User: The target is a VOC domain-containing protein from the Terrabacteria group, possibly just one domain of it, and the binder is an antibody Fv.

Target sequence: MSVMTVPAINSVAWFEFGTNQPEKVKEFYGELFDWKYVLNTNTPGVTYHSVMTPGAQQPAGGVWDSEGGFPDYAVFYVVVQDVAATVARAERLGAEVLMAPVSDSAGFTFARLRDTAGNHFGVFSAPAR

Starting binder: VH: EVQLVQSGAEVKKPGESLKISCKGSGYTFTDFALGWVRQMPGKGLEWMGLIFPRKSKTEYSPSFQGQVTISADKSITTAYLQWSSLKASDTAMYYCARAQPSDDDDGPSWGQGTLVTVSS VL: DIVMTQTPLSSPVTLGQPASISCRSSQSPGSPFSPVLRSWLQQRPGQPPRLLIYEISSRASGVPDRFSGSGAGTDFTLKISRVEAEDVGVYYCMQTTHRSSTFGGGTKVEIK

Backbone model:
Amino acid sequence: MSVMTVPAINSVAWFEFGTNQPEKVKEFYGELFDWKYVLNTNTPGVTYHSVMTPGAQQPAGGVWDSEGGFPDYAVFYVVVQDVAATVARAERLGAEVLMAPVSDSAGFTFARLRDTAGNHFGVFSAPAR
Amino acid sequence: EVQLVQSGAEVKKPGESLKISCKGSGYTFTDFALGWVRQMPGKGLEWMGLIFPRKSKTEYSPSFQGQVTISADKSITTAYLQWSSLKASDTAMYYCARAQPSDDDDGPSWGQGTLVTVSS
Amino acid sequence: DIVMTQTPLSSPVTLGQPASISCRSSQSPGSPFSPVLRSWLQQRPGQPPRLLIYEISSRASGVPDRFSGSGAGTDFTLKISRVEAEDVGVYYCMQTTHRSSTFGGGTKVEIK
């Protein structure tokens, strides 16, 4: 029996595509790397697929269908203890907030930022226990 | 080249219905949200709402909810803004706009505008 | 509702001098997967608006480098390092989620 690995706080723990062409993205990476996809139903009105990479026991990332409401992106996420506190610290360091902290129905909180060199990335926290 | 071409100017009376159009070309219409913006004479820009054409999903600004209908016809790559009963206060310039530019296409993201004049 | 407060309302500027326009958004209730973009539009007299700056600081294609954007949190700024005659018009800040947008009230830039 494999033990599920819990990512360390402040480690890279997720990646995400936001795209207006999710079927093309899923097809490309599925063909190239043998990735598989599972529809996520946790957020009504949002089309999101979790990405299962070969050999993984848990999803490694996701594909969000933006429906053309946002520019396309591919970003990493860092898991943090407190998203709001991390965003506030990032702003003091000169980061730009692209998505302010928001929570889903499962209690995950997300934010997206641009670092001081202009790179887009995200942070998230797992639900409180 | 991305183009958003709107229907021509309209002169209407209060109480009449109206449907104006915005035809998109030079891009895949169903890949981008398309919004409507009002600009009353001498005033700023006001967001009215948008449509996601792939599933015909609409979102309205609270000020315009129930005041207008946004729709699209994917087969002719055209979005619409519609009033069932115009008021004099609907006199304005109306623009359509793609919600966001893509990284590979920063061409015009706004239509040329449709002037709607509503007067007795 | 999101409120965008844009200052100043009017910016008369001597040709070749800088201009600075500020925008502050009210905080809105968050929802999952509601990303926020902050942009600047330019509307020249008699023309439709055009995108000038997107994602706070990225210049749209064909926008001169005298235009720059910056921002943090709910505050963001457009700067014109040296105003030219062609820069006359009204500038709007804009905040977009994938489901909605909000505009600032506009700043008229004119040559004095």

Where is the site?

Model: It centres on the target's Trp64 to Pro71, a stretch running from a strand into a loop. Around it lie loops containing Asn20 and Val46, and strand residues such as Tyr48, Glu96 and Arg114. All the structures and binding outcomes here are computed, and none is a measurement.

Binder residues carry H: or L: for the heavy or light chain, and target residues have no prefix. Numbering is sequential along each chain. The template is the best design so far, initially the starting one.

User: What happens with H: arginine 54 to methionine?

Model: In CDR-H2, H:Arg54 forms a salt bridge with Asp65 and a hydrogen bond to the Asn20 backbone. The methionine design is a poorer predicted binder. Its pose is too uncertain to describe, but methionine lacks both the charge and the hydrogen-bond donors those contacts use.

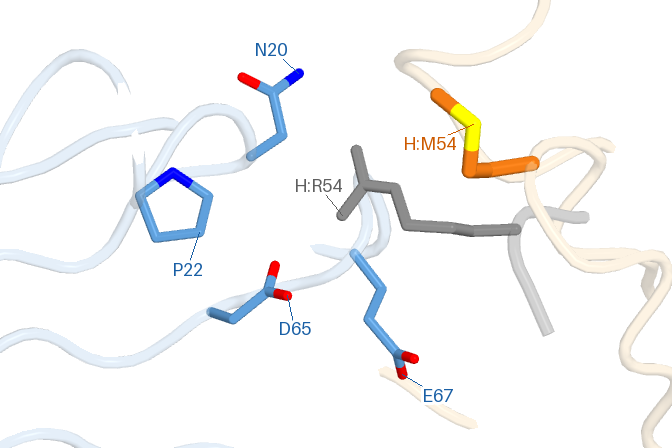
H: arginine 54 to methionine near Asn20, Pro22, Asp65 and Glu67, with the old side chain gray, the new one orange and target residues blue. Only one of the repeated predictions is pictured each time, with dashes for its possible hydrogen bonds; a bond that most other predictions lack is treated as absent in the text.

User: And H: arginine 54 to asparagine?

Model: The same links to Asn20 and Asp65 are at stake, and this design comes out behind in the prediction. H:Asn54 makes no lasting contact, probably because it is short and neutral. Neighbouring H:Lys55 pairs with Asp65 without making up the loss.

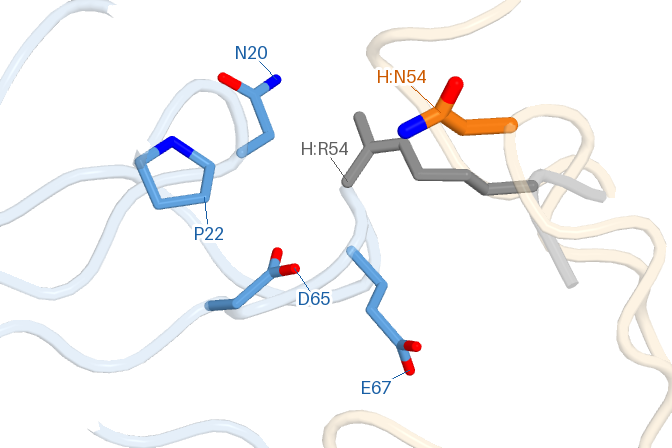
H: arginine 54 to asparagine, with Asn20 and Asp65.

User: What about L: phenylalanine 33 to methionine?

Model: This CDR-L1 ring rests against Thr43, Val46, Tyr48 and Trp64. Predicted binding is about the same, so the template stays. L:Met33 keeps Val46 and Tyr48, while L:Arg99 adds packing against Gly45. A flexible hydrophobic side chain seems an adequate stand-in.

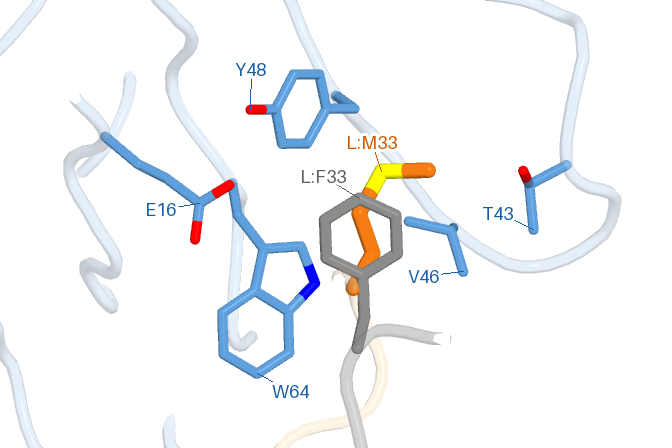
L: phenylalanine 33 to methionine, with Thr43, Val46, Tyr48 and Trp64.

User: Suppose H: arginine 54 to asparagine comes with L: valine 36 to tryptophan?

Model: The arginine holds Asn20 and Asp65, while L:Val36 in CDR-L1 only grazes Phe70 and Leu98. The pair gives a poorer predicted binder, with no reliable pose. The asparagine is already unfavorable alone, and the tryptophan does not rescue it.

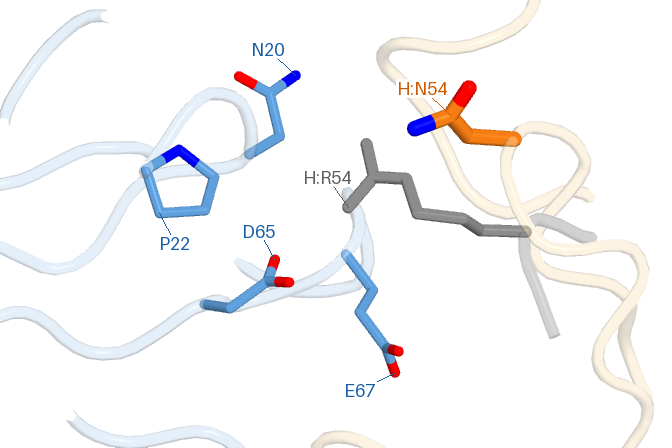
H: arginine 54 to asparagine, with Asn20, Pro22, Asp65 and Glu67.

User: How about H: alanine 33 to leucine with L: serine 34 to threonine?

Model: H:Ala33 in CDR-H1 shares a backbone-to-backbone hydrogen bond with Gly68, and L:Ser34 has no stable partner. In the prediction, this design falls behind. Leucine lies against Gly68 and Gly69 without that bond, threonine brushes Val46, and Asp65 switches from H:Arg54 to H:Lys55. Leucine's bulk may hold the backbones apart, though neither substitution is isolated.

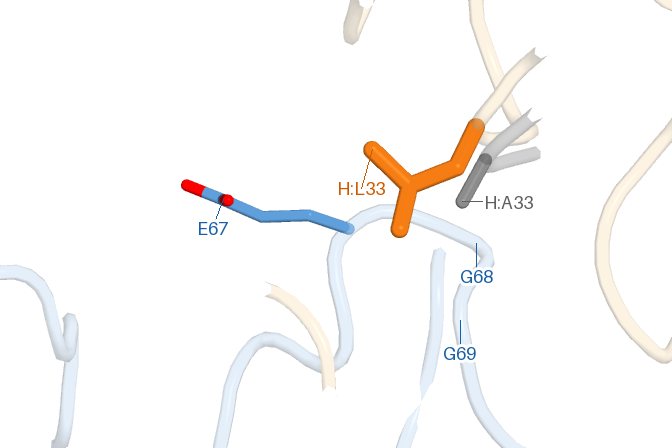
H: alanine 33 to leucine, with Glu67, Gly68 and Gly69.

User: What does H: arginine 54 to lysine do?

Model: Again the original partners are Asn20 and Asp65. The prediction is roughly level, and the template keeps arginine. Lysine retains the bond to the Asn20 backbone but not the salt bridge, and L:Ser58 gains a hydrogen bond to Arg114. Set beside methionine and asparagine, this suggests the position suits a long, positive hydrogen-bond donor.

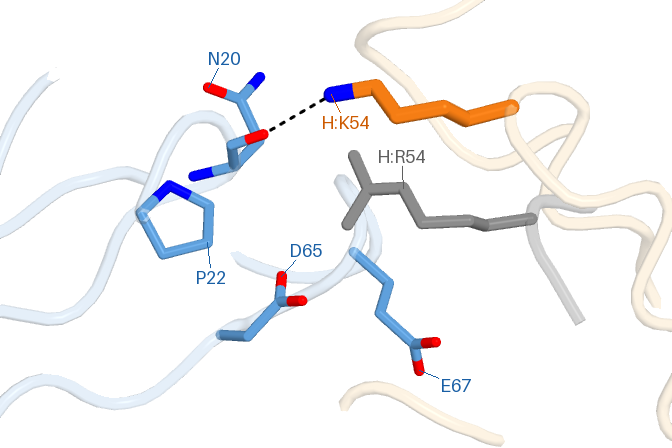
H: arginine 54 to lysine, with Asn20 and Asp65.

User: And H: lysine 57 to arginine together with H: glutamine 100 to phenylalanine?

Model: H:Lys57 in CDR-H2 forms a salt bridge with Glu67, and H:Gln100 in CDR-H3 leans on Phe70 and Pro71. This design is a better predicted binder, and both substitutions enter the template. Arginine keeps the bridge, while phenylalanine covers Gly68 and Gly69 as well as Phe70 and Pro71. Glycines leave the backbone exposed, which plausibly suits a flat ring, but this comparison cannot divide the credit.

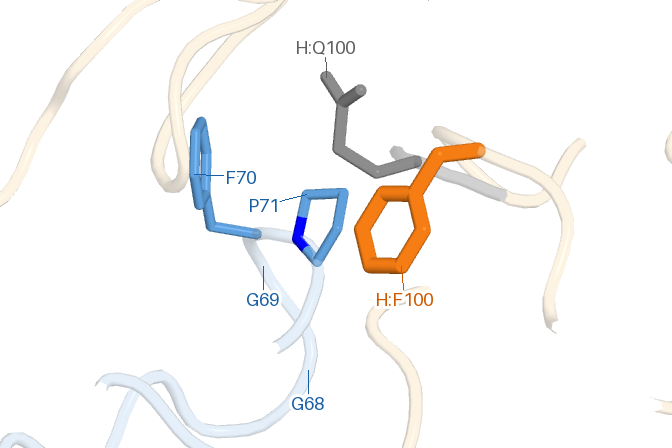
H: glutamine 100 to phenylalanine, with Gly68, Gly69, Phe70 and Pro71.

User: From there, what about H: phenylalanine 100 to glycine?

Model: The ring spans Gly68 to Pro71, and without it the design comes out behind in the prediction. Glycine scarcely reaches Pro71, and L:Pro35 leaves Arg112. New contacts from H:Ala99 to Gly69 and L:Ser57 to Glu96 apparently cannot replace the ring's packing.

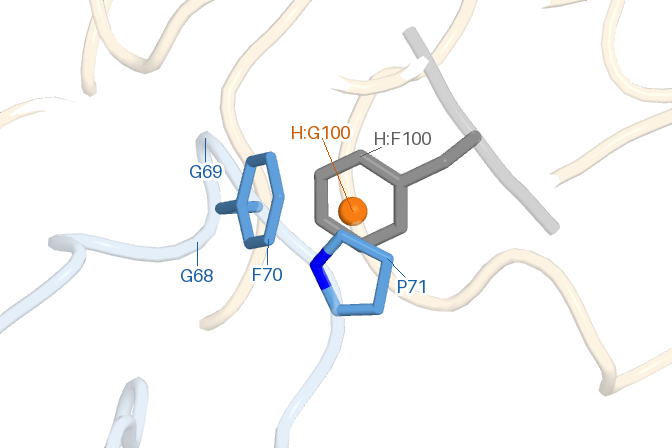
H: phenylalanine 100 to glycine beside Gly68 to Pro71, with the old binder laid onto the new pose.

User: How does L: proline 32 to tyrosine fare?

Model: In the template, this CDR-L1 proline touches Val102. The prediction hardly moves, so proline stays. Tyrosine hydrogen-bonds to Glu16 and Tyr48 and sits against both and Phe110. Meanwhile L:Pro35 loses Arg112 and L:Ile56 loses Glu96, so gains and losses may cancel.

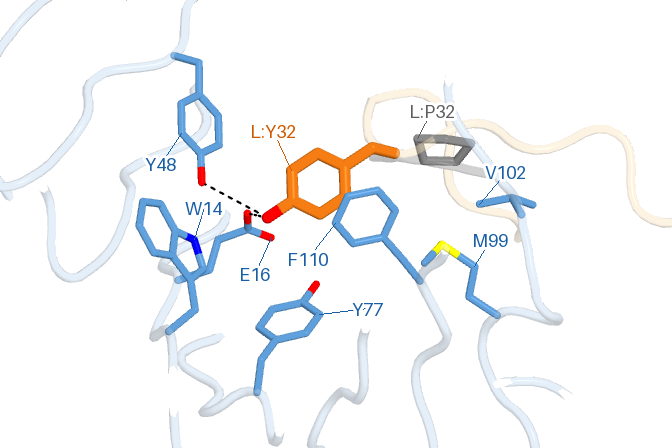
L: proline 32 to tyrosine, with Glu16, Tyr48, Val102 and Phe110.

User: What of H: alanine 33 to tyrosine plus L: glycine 30 to tyrosine?

Model: The alanine has its backbone bond to Gly68, while L:Gly30 in CDR-L1 makes no consistent contact. The result is a poorer predicted binder. The pose shifts, with H:Tyr33 on Gly69, L:Tyr30 on Ala100 and the Gly68 bond gone. H:Arg54 loses Asp65, and H:Lys55 pairs with Asp65 and Glu67. Crowding at H:33 would fit the leucine design too, but both carry a second substitution.

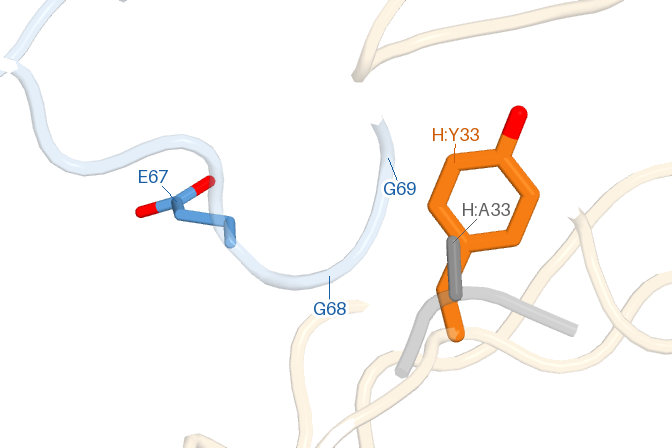
H: alanine 33 to tyrosine, with Glu67, Gly68 and Gly69.

User: And H: phenylalanine 100 to glycine with L: serine 31 to glycine?

Model: The ring covers Gly68 to Pro71, and L:Ser31 lightly touches Met99 and Val102. This design comes out far behind in the prediction. H:Gly100 only skims Gly68, while L:Gly31 keeps serine's faint contacts. The contacts do not explain why the drop exceeds that for H:Gly100 alone, though a floppier CDR-L1 is possible.

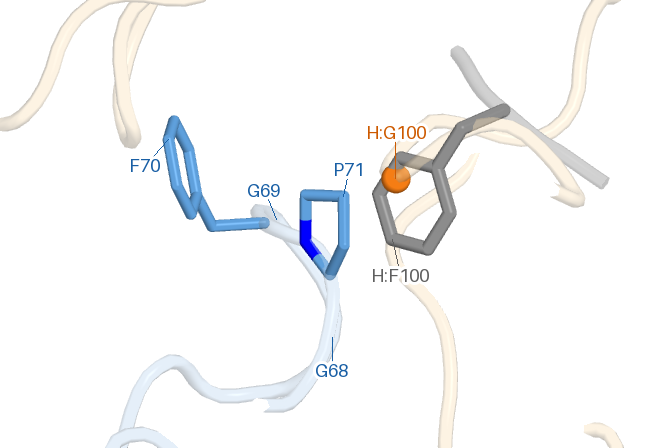
H: phenylalanine 100 to glycine, with Gly68, Gly69, Phe70 and Pro71.

User: What follows from L: proline 35 to tyrosine?

Model: This CDR-L1 proline sits against Phe70 and Arg112. Predicted binding is essentially unchanged, as is the template. Tyrosine keeps both partners and adds Trp64 and His120, while H:Lys55 bridges to Asp65. There seems to be room for a ring, but little reward.

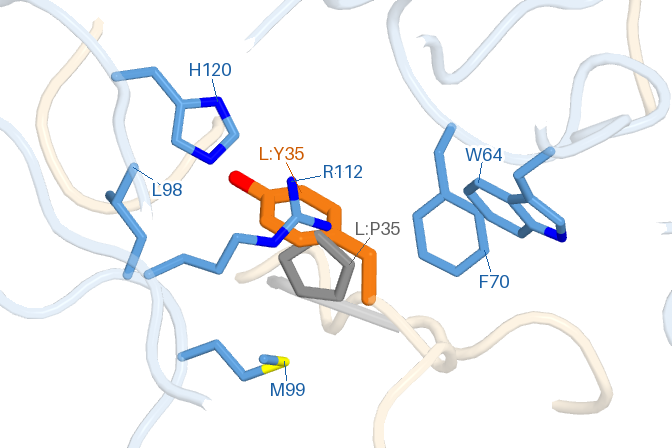
L: proline 35 to tyrosine, with Trp64, Phe70, Arg112 and His120.

User: How about H: phenylalanine 52 to glutamate with H: arginine 57 to tyrosine?

Model: Both CDR-H2 residues meet Glu67, the ring by packing and the arginine by a salt bridge. Together the substitutions make a poorer predicted binder. H:Glu52 still lies against Glu67, and H:Tyr57 finds no regular partner. Removing a positive charge and adding a negative one beside an acid is probably costly, even though H:Lys55 picks up Glu67.

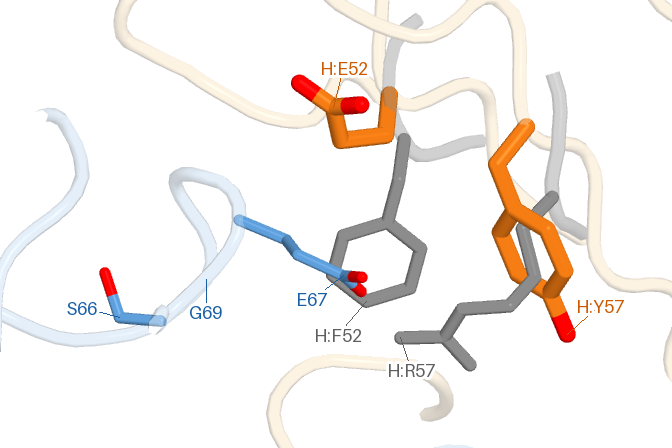
H: phenylalanine 52 to glutamate and H: arginine 57 to tyrosine, with Ser66, Glu67 and Gly69.

User: What about H: phenylalanine 100 to leucine?

Model: Phenylalanine lies along Gly68 to Pro71. The prediction puts leucine behind. It keeps Gly69, Phe70 and Pro71 but misses Gly68, suggesting that the ring's broad face matters beyond simple hydrophobicity.

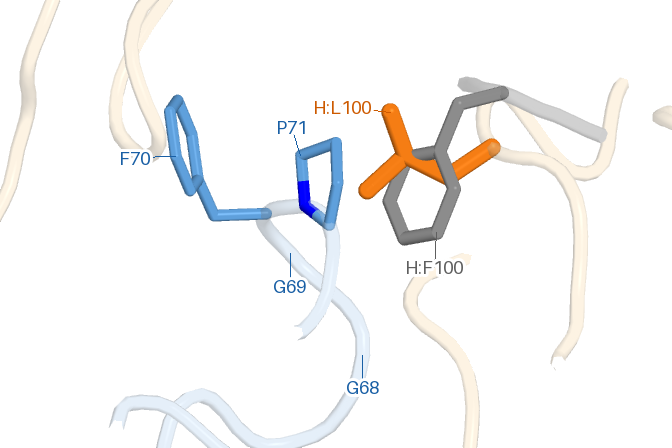
H: phenylalanine 100 to leucine, with Gly68, Gly69, Phe70 and Pro71.

User: And H: phenylalanine 52 to methionine alongside L: proline 35 to lysine?

Model: The phenylalanine contacts Glu67, and the proline Phe70 and Arg112. This design about ties with the template in the prediction and is not carried forward. Methionine stays on Glu67, while lysine keeps proline's partners and adds Trp64 and a salt bridge to Glu16. The pose shifts, Asp65 passes from H:Arg54 to H:Lys55, and L:Phe33 loses Trp64, so the rearrangement may be an even trade.

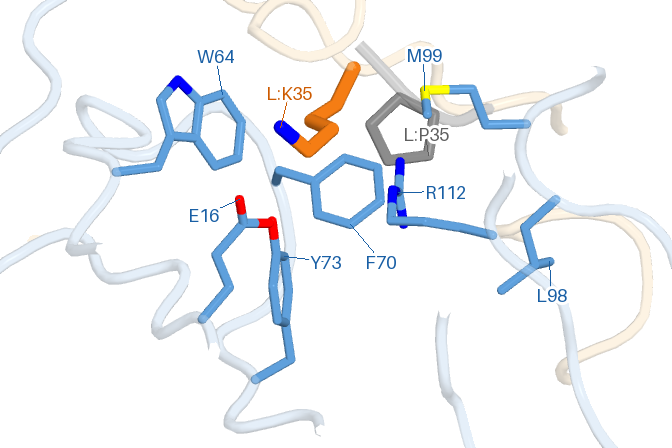
L: proline 35 to lysine, with Glu16, Trp64, Phe70 and Arg112.

User: What happens with H: aspartate 31 to leucine?

Model: H:Asp31 in CDR-H1 hydrogen-bonds to Asn20 through its backbone. The leucine design comes out ahead in the prediction and becomes the template. The bond survives, and leucine nestles against Asn20 and Gln21. Elsewhere H:Lys55 gains Asp65, L:Ile56 gains Leu98 and L:Ser57 gains Glu96, while L:Phe33 loses Trp64 and L:Pro35 loses Arg112. The added packing probably helps, as may shedding a negative charge near an acidic stretch.

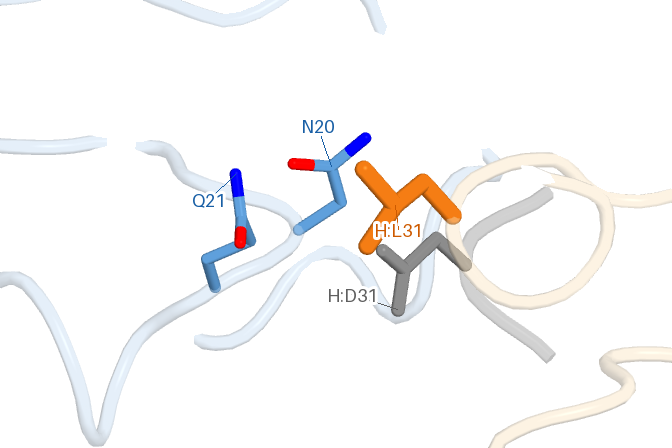
H: aspartate 31 to leucine, with Asn20 and Gln21.

User: And L: proline 32 to methionine?

Model: In this template the proline rests on Phe110. The design is neither a better nor a poorer predicted binder, so proline remains. Methionine touches the same ring, which may explain the tie despite new backbone hydrogen bonds from L:Glu55 to Arg114 and L:Gly73 to Glu91.

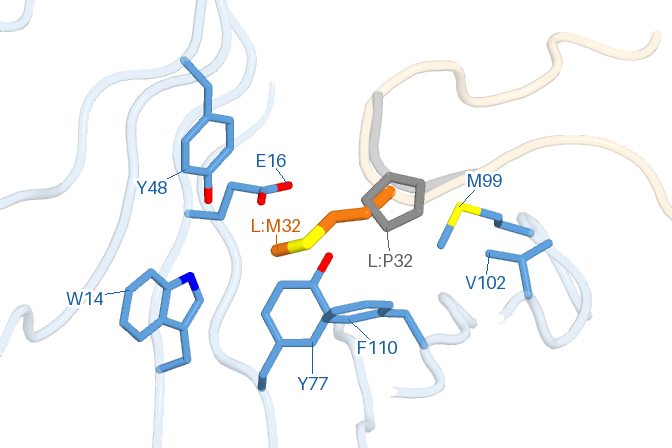
L: proline 32 to methionine, with Tyr48, Val102 and Phe110.

User: Which design is best overall?

Model: The one combining H: aspartate 31 to leucine, H: lysine 57 to arginine and H: glutamine 100 to phenylalanine. It is a far better predicted binder than the start, with moderate confidence in its modelled interface.

Its sequence: VH: EVQLVQSGAEVKKPGESLKISCKGSGYTFTLFALGWVRQMPGKGLEWMGLIFPRKSRTEYSPSFQGQVTISADKSITTAYLQWSSLKASDTAMYYCARAFPSDDDDGPSWGQGTLVTVSS VL: DIVMTQTPLSSPVTLGQPASISCRSSQSPGSPFSPVLRSWLQQRPGQPPRLLIYEISSRASGVPDRFSGSGAGTDFTLKISRVEAEDVGVYYCMQTTHRSSTFGGGTKVEIK

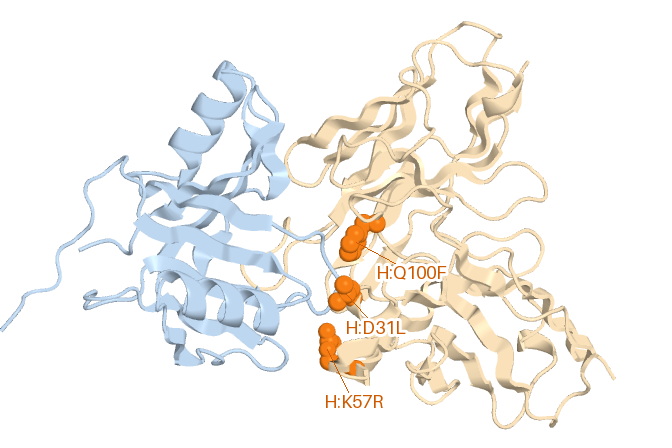
The whole final complex, with the target pale blue, the binder pale orange and side chains that differ from the start as orange spheres.

User: So what does this target want from a binder?

Model: The predictions favor a broad aromatic ring at H:100 over Gly68 to Pro71, and leucine at H:31 against Asn20 and Gln21. They favor long, positive side chains facing Asp65 and Glu67: arginine or lysine at H:54 and, on evidence from paired substitutions, arginine at H:57. A small H:33 probably preserves the backbone bond to Gly68.

The light chain supplies hydrophobic contact from L:33, L:35 and L:37 across Val46, Tyr48, Trp64 and Phe70, plus a salt bridge from L:Glu55 to Arg114. L:32, L:33 and L:35 tolerate the substitutions tried, but extra contacts there bring no clear predicted gain.

The predictions argue against glycine or leucine at H:100 and methionine or asparagine at H:54. Less certainly, they disfavor bulk at H:33 and an acid at H:52 combined with loss of the charge at H:57.